# Mutating a minibinder against a Prymnesiaceae FABP family protein

The target was a fatty acid-binding protein (FABP) family member from Prymnesiaceae, possibly one domain of a longer chain.

Target sequence: METADAPPIASDGRLVGDWELVGCTSPEFAKRRGLTGLGAAPFTKLNRLHFSFTAEGRLVARETLDFFGRPVLMNELRGAVGFSEDGLSMQEQYLEADMGGQQNSPAFRSATATIAASVITSDGKLRLGRTTDGLLVFRKMAPGQLASFLADNLLPTDGGTYLGNPKWKGPVERAA

Starting 69-residue binder: SDDDIDDFKFDPDMSFEDQPDFIRRLYKRYEKMDPNSPNGKRLFRLLVKAHKILLPRFYNRIQREREQQ

The two are predicted to dock like this:
């Protein structure tokens, strides 16, 4: 894995697209159990974290949560990405969210996260970022891969909680 | 018999400390059912309803704890 000649993350166009968090050495990040902390709720586990960036600097983070081992809820946090003056650190600003099946959740508190020393590997497959106490590793997703994951695993919410994959054999809550 | 499923009534005013035990008891019962039976489907809907009501309370607790660190 070679990063010695990578451009500053602020000017690296390969940031645009979808990323999945696949590695974490930060004890504090792991202890948060996701961006909202809802992975620590009773009977709930963080399943996946996805981060999507546009060329215009928009950021959407998606946290998928399991309830009793099944992916039943996706929270979506929306905002923007900024960069440090040296272009090496990312600032992720989250301004609004859909949480717990509630669209534009009024309980959401805006939040900012800084990921220092961010770099994309020369093959474009991994993005590395430093937190205060560890490293985060993100894998680049193929175009359409995130949309397929969401379509396969979650039902659209209509103000309720997503209830599993359509192929799951348990009960499915009726739309409101 | 699963005829006593109605004995598991969710109380939205239940204290935060009692809520995991209620959900755990409800899940233990669900775990023993055929999930495609009418009672299995009804019980899972109760589980999801309880989780949906409790999740905002848990989020607010987490934000308070993060502010105090």
């Amino acid at each position: 894995m070679e990063t010695a000649d990578a451009p500053p993350i602020a000017s690296d166009g390969r940031l645009v697209g979808d990323w999945e968090l696949v590695g974490c050495t930060s004890p504090e990040f792991a202890k948060r159990r996701g961006l909202t902390g809802l992975g620590a709720a009773p009977f709930t586990k963080l399943n996946r974290l996805h981060f999507s960036f546009t060329a215009e600097g928009r950021l959407v983070a998606r946290e998928t949560l399991d309830f009793f081992g099944r992916p039943v809820l996706m929270n979506e946090l929306r905002g923007a990405v900024g960069f440090s003056e040296d272009g090496l650190s990312m600032q992720e600003q989250y301004l609004e969210a859909d949480m717990g099946g509630q669209q534009n959740s009024p309980a959401f508190r805006s939040a900012t996260a800084t990921i220092a020393a961010s770099v994309i590997t020369s093959d474009g497959k991994l993005r590395l970022g430093r937190t205060t106490d560890g490293l985060l590793v993100f894998r680049k997703m193929a175009p359409g891969q995130l949309a397929s994951f969401l379509a396969d695993n979650l039902l659209p919410t209509d103000g309720g909680t997503y209830l599993g994959n359509p192929k799951w054999k348990g009960p499915v809550e009726r739309a409101a | 018999s699963d005829d006593d499923i109605d004995d598991f009534k969710f109380d939205p005013d239940m204290s935060f400390e009692d809520q995991p035990d209620f959900i755990r008891r409800l899940y233990k019962r669900y775990e023993k059912m055929d999930p495609n039976s009418p009672n299995g489907k009804r019980l899972f809907r109760l589980l999801v309803k309880a989780h949906k009501i409790l999740l905002p309370r848990f989020y607010n607790r987490i934000q308070r704890e993060r502010e105090q660190q």

The site spanned target loops, strands and a short helical stretch, including Leu38, Pro42, Phe43, Phe67, Phe68 and Met99. All structures and outcomes here were computed, not measured. Each step mutated the baseline, the best binder so far, and was compared with it.

## Step 1: Ile23 to Thr and Leu55 to Phe

The calculation disfavored this pair. Ile23, in binder helix 2, had packed against target Phe43 and Phe68, and Leu55, in helix 3, against target Leu38. The variant could not be placed reliably, so added polarity at 23 and bulk at 55 remained only possible explanations.

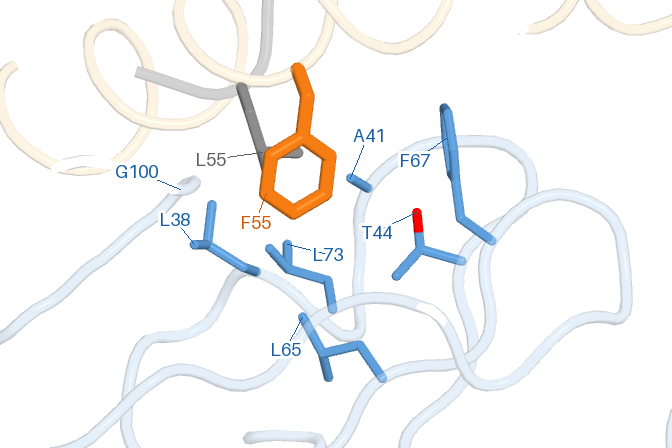
Leu55 to Phe near target Leu38 and Phe67, with the old side chain gray, the new one orange and target residues blue. Each close-up shows one of several predicted models, with close polar atoms joined by dashes; the text follows the consensus of the predictions, so the two can differ.

## Step 2: Leu55 to Thr and Arg66 to Trp

These mutations were predicted to weaken binding. In helix 3, Arg66 had hydrogen-bonded to the backbone of target Leu35, while lying near the like-charged target Arg32. Tryptophan removed that charge, and threonine offered target Leu38 less hydrophobic surface, but no dependable pose emerged to show what mattered.

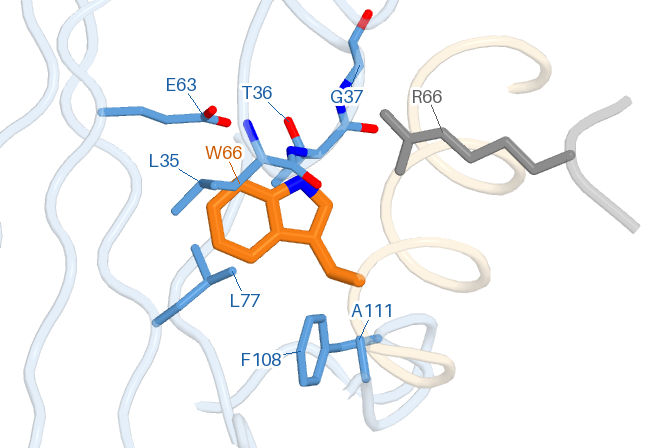
Arg66 to Trp, overlaid on the earlier pose, near target Leu35, Thr36 and Gly37.

## Step 3: Phe16 to Tyr and Pro20 to Val

This variant was predicted to bind far more tightly and became the baseline. In helix 2, Pro20 had touched target Phe43, whereas Val20 covered target Pro42 as well. Tyr16 grazed that proline, where Phe16 had lacked a steady partner. Valine's branched hydrocarbon plausibly suited these nonpolar rings, although neither mutation was tested alone.

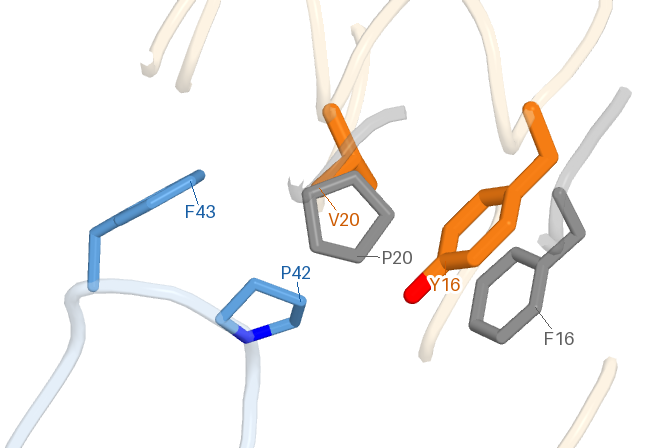
Pro20 to Val and Phe16 to Tyr beside target Pro42 and Phe43.

## Step 4: Leu47 to Glu and His51 to Met

The pair was computed to be strongly unfavorable. Both original helix 3 residues had packed against target Phe67, and His51 had hydrogen-bonded to target Thr44. The variant's placement was uncertain, but burying glutamate against an aromatic ring would probably be costly.

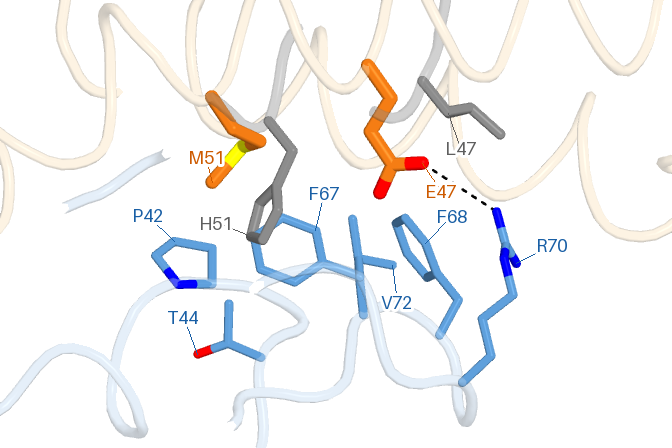
His51 to Met and Leu47 to Glu near target Thr44, Phe67 and Phe68.

## Step 5: Arg45 to Tyr and Leu55 to Val

These changes were expected to hurt. In helix 3, Tyr45 reached target Gly160, where arginine had made no steady contact. Val55 kept leucine's contacts with target Leu38 and Gly100 and added Leu73. The contacts did not explain the loss, though valine generally supports a helix less well than leucine.

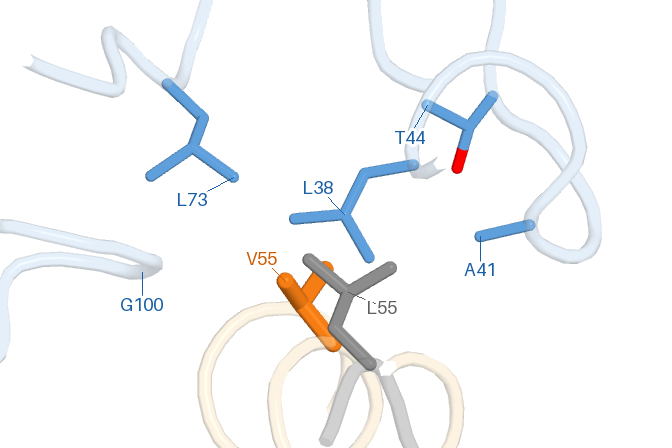
Leu55 to Val among target Leu38, Leu73 and Gly100.

## Step 6: Tyr27 to Lys and Gln63 to Val

Weaker binding was predicted. Lys27, in helix 2, retained tyrosine's contact with target Phe68 and added Phe43, while Val63, like glutamine, touched target Arg109. Other contacts shifted, and binder Tyr30 lost its hydrogen bond to target Arg70. A flexible, charged chain may have replaced the aromatic ring poorly.

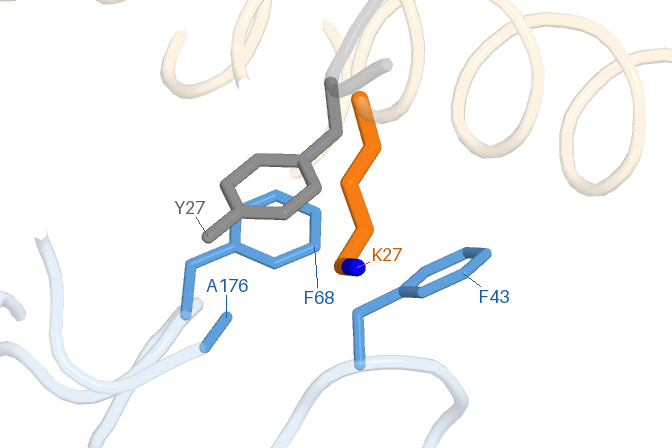
Tyr27 to Lys beside target Phe43 and Phe68.

## Step 7: Val20 to Tyr and Asn60 to Tyr

The calculation disfavored the two tyrosines. Tyr20 still met target Pro42 and Phe43, while Tyr60, in helix 3, lost asparagine's marginal contact with target Ala107. The binder shifted, perhaps to accommodate a larger ring at 20, and binder Ile23 and Leu47 left target Phe67.

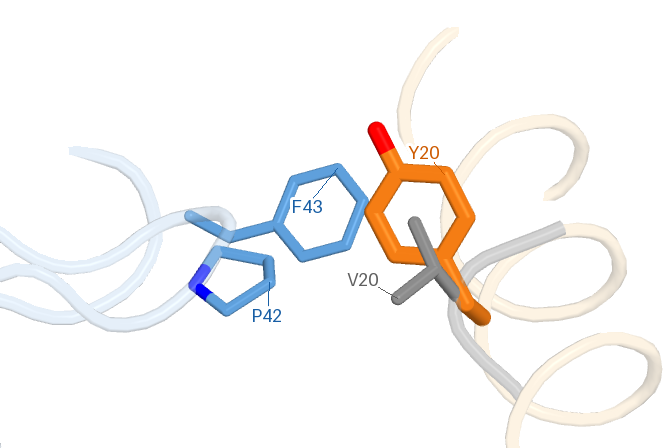
Val20 to Tyr against target Pro42 and Phe43.

## Step 8: Val48 to Gly and Tyr59 to His

This combination was predicted to weaken binding. In helix 3, His59 kept target Leu38, Met99 and Ala107, but lost tyrosine's contacts with target Thr36 and Phe108 and its hydrogen bond to the Arg109 backbone. The shorter ring apparently lacked reach. Gly48 exchanged a glancing contact with target Phe67 for one with Tyr162, and may have loosened the helix.

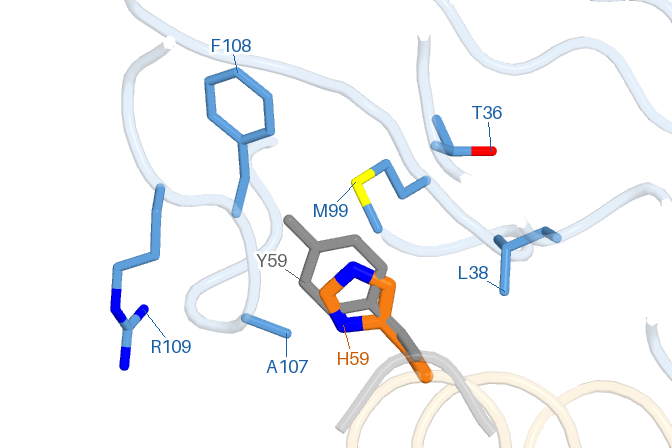
Tyr59 to His near target Leu38, Met99, Ala107 and Arg109.

## Step 9: Leu47 to Lys and Val48 to Pro

Much weaker binding was predicted. Leu47 had rested on target Phe67, which Val48 only brushed. With no trustworthy pose, the explanation rested on chemistry: lysine brought charge to a hydrophobic contact, and proline could disrupt helix 3.

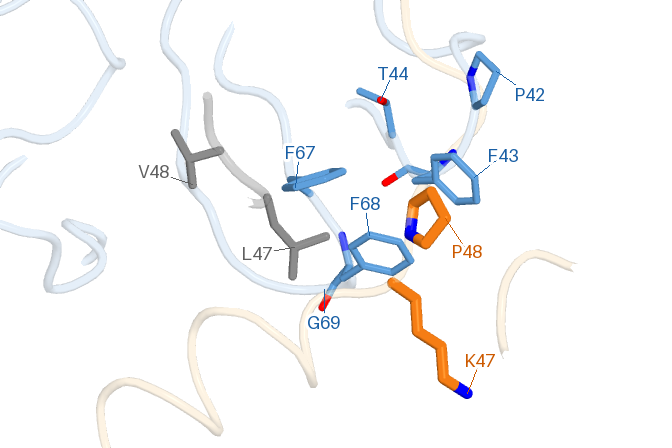
Val48 to Pro and Leu47 to Lys, overlaid on the earlier pose, near target Phe67 and Phe68.

## Step 10: Tyr16 to Ala and Glu67 to Asp

Predicted binding was essentially unchanged, and the baseline stayed. Ala16 lost the faint contact with target Pro42, while Asp67, in helix 3, preserved glutamate's salt bridge to target Arg109. Binder Phe58 lost target Leu38 and Ala40 without evident cost. The ring at 16 seemed dispensable, pointing toward Val20 as the likelier contributor in step 3.

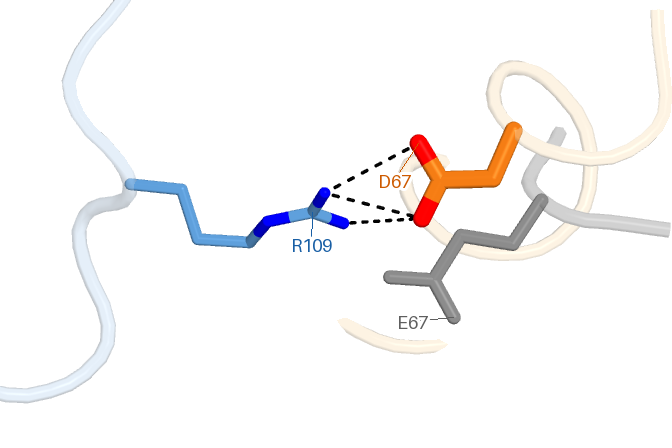
Glu67 to Asp beside target Arg109.

## Step 11: Lys52 to Thr and Arg66 to Asn

The calculation was indifferent to this pair, which was not kept. Threonine, like lysine, only skimmed target Gly100 from helix 3. Asn66 removed the like charge near target Arg32 but found no steady partner. Neither position appeared to contribute much to this baseline.

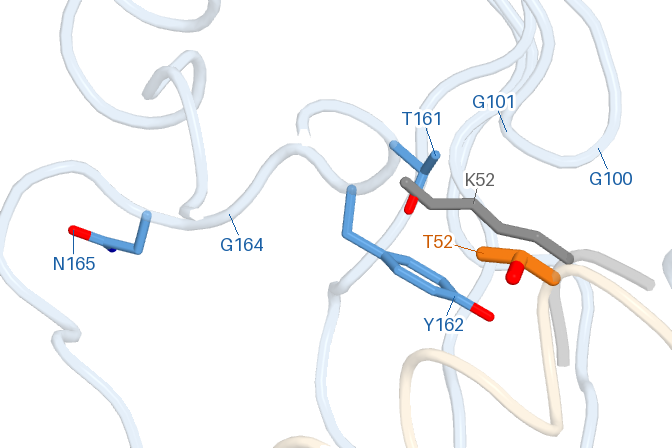
Lys52 to Thr near target Gly100 and Thr161.

## Step 12: Tyr16 to Phe and Tyr27 to Lys

These mutations were computed to be unfavorable. Phe16 packed more fully against target Pro42, and Lys27 still touched target Phe68. Since position 16 had tolerated alanine and Lys27 also featured in step 6, losing the ring at 27 was the likelier cause.

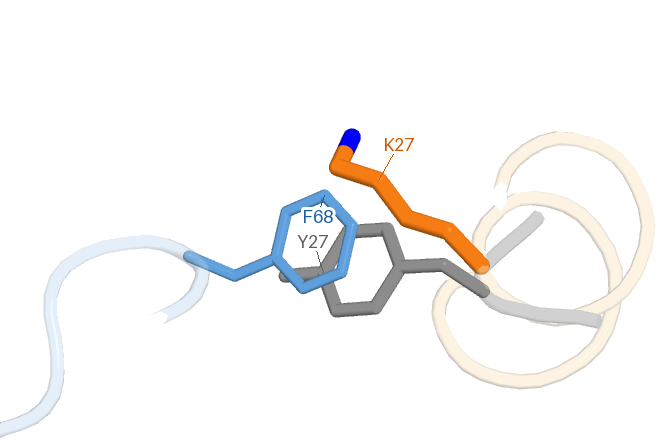
Tyr27 to Lys against target Phe68.

## Step 13: His51 to Leu and Ile62 to Met

The pair was predicted to strengthen binding and became the baseline. In helix 3, Leu51 gave up histidine's hydrogen bond to target Thr44 but touched target Phe43 and Phe68 as well as Phe67. Binder Phe44 and Leu47 gained target Phe68, while Tyr30 lost its bond to target Arg70. Met62, like isoleucine, lay on target Gly37. Leucine probably fitted the aromatic cluster better, although its effect was not isolated.

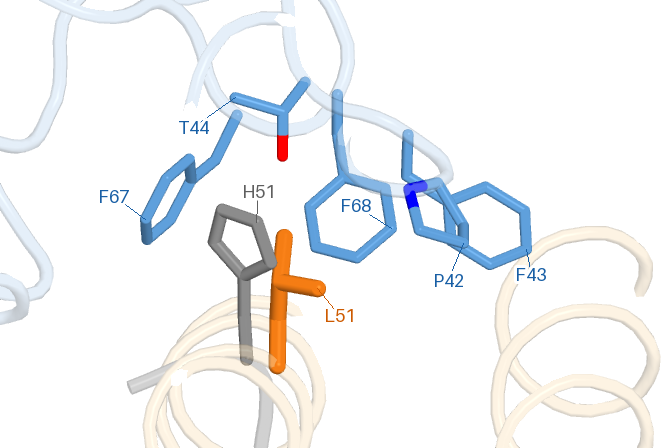
His51 to Leu among target Phe43, Thr44, Phe67 and Phe68.

## Step 14: Ile23 to Val and Asn36 to Thr

The calculation strongly disfavored this variant. Val23 held target Phe43 but lost Phe68, and binder Val48 left target Phe67. Loop position 36 had no steady target contact before or after. Isoleucine's extra carbon seemed necessary to span both rings, though an effect on the loop remained possible.

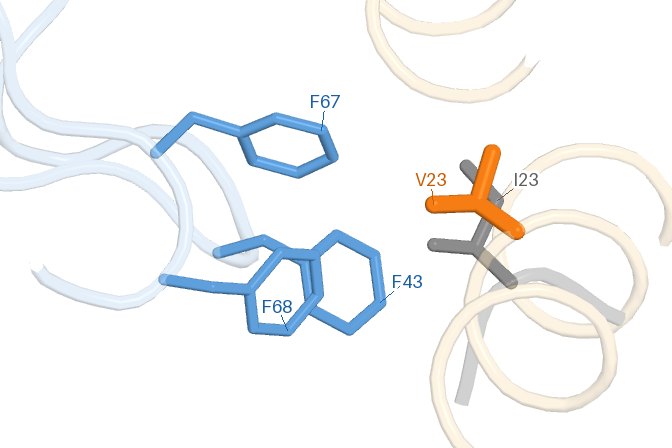
Ile23 to Val near target Phe43, Phe67 and Phe68.

## Step 15: Phe44 to Met and Phe58 to Trp

These helix 3 changes were expected to hurt considerably. Phe44 had packed against target Phe68, Arg70 and Val72, whereas methionine only grazed Arg70. Trp58 kept phenylalanine's contacts with target Leu38, Ala40, Ala41 and Pro42, adding Gly37. Lost packing at 44 was the more visible explanation, but crowding at 58 could not be excluded.

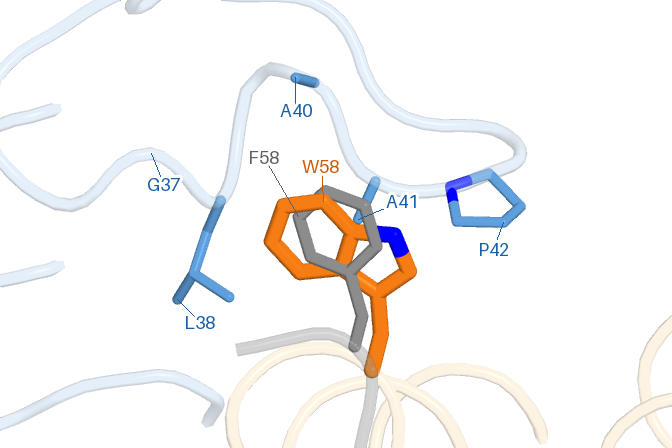
Phe58 to Trp against target Gly37, Leu38, Ala40, Ala41 and Pro42.

## Step 16: Tyr27 to Asn and Val48 to Met

This variant was predicted to bind far more weakly. Asn27 still touched target Phe68, and Met48 retained target Phe67 and Val72. However, binder Phe44 and Leu47 both lost target Phe68, and Phe44 also left target Val72. A small polar residue at 27, or a longer chain at 48, may have unsettled the surrounding packing.

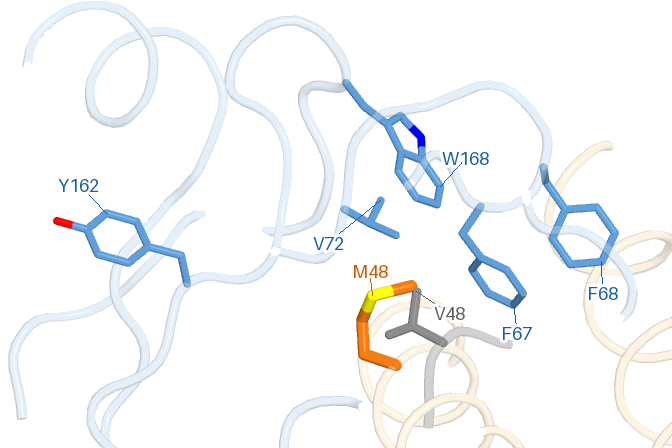
Val48 to Met near target Phe67, Phe68 and Val72.

## The resulting design

The best design came from step 13 and carried Phe16 to Tyr, Pro20 to Val, His51 to Leu and Ile62 to Met. Its interface was modelled with confidence, and it was predicted to bind far more tightly than the starting binder.

Final sequence: SDDDIDDFKFDPDMSYEDQVDFIRRLYKRYEKMDPNSPNGKRLFRLLVKALKILLPRFYNRMQREREQQ

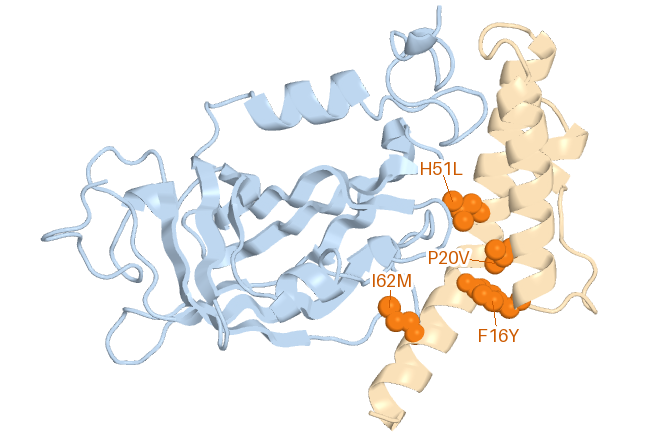
The final complex, with the target pale blue, the binder pale orange and side chains that differ from the start as orange spheres.

## What this target wants from a binder

The predictions favored close hydrophobic packing around target Phe43, Phe67 and Phe68. Binder helix 2 supplied compact Val20, the longer Ile23 and aromatic Tyr27. Helix 3 supplied aromatic Phe44 and aliphatic Leu47, Val48 and Leu51. Farther along, the favored design placed Leu55, Phe58 and Tyr59 around target Leu38, with Met62 on target Gly37. Binder positions 16, 52, 66 and 67 appeared more tolerant, although Lys52 hydrogen-bonded to target Thr161 in the final model.

Because mutations came in pairs, individual preferences remained inferences. The calculations argued against charge at binder positions 27 and 47, smaller side chains at 23, 44 and 59, larger rings at 20 and 58, and replacing Val48 or Leu55 with any residue tried. Overall, they favored nonpolar side chains sized to the target's exposed rings, even at the cost of a hydrogen bond.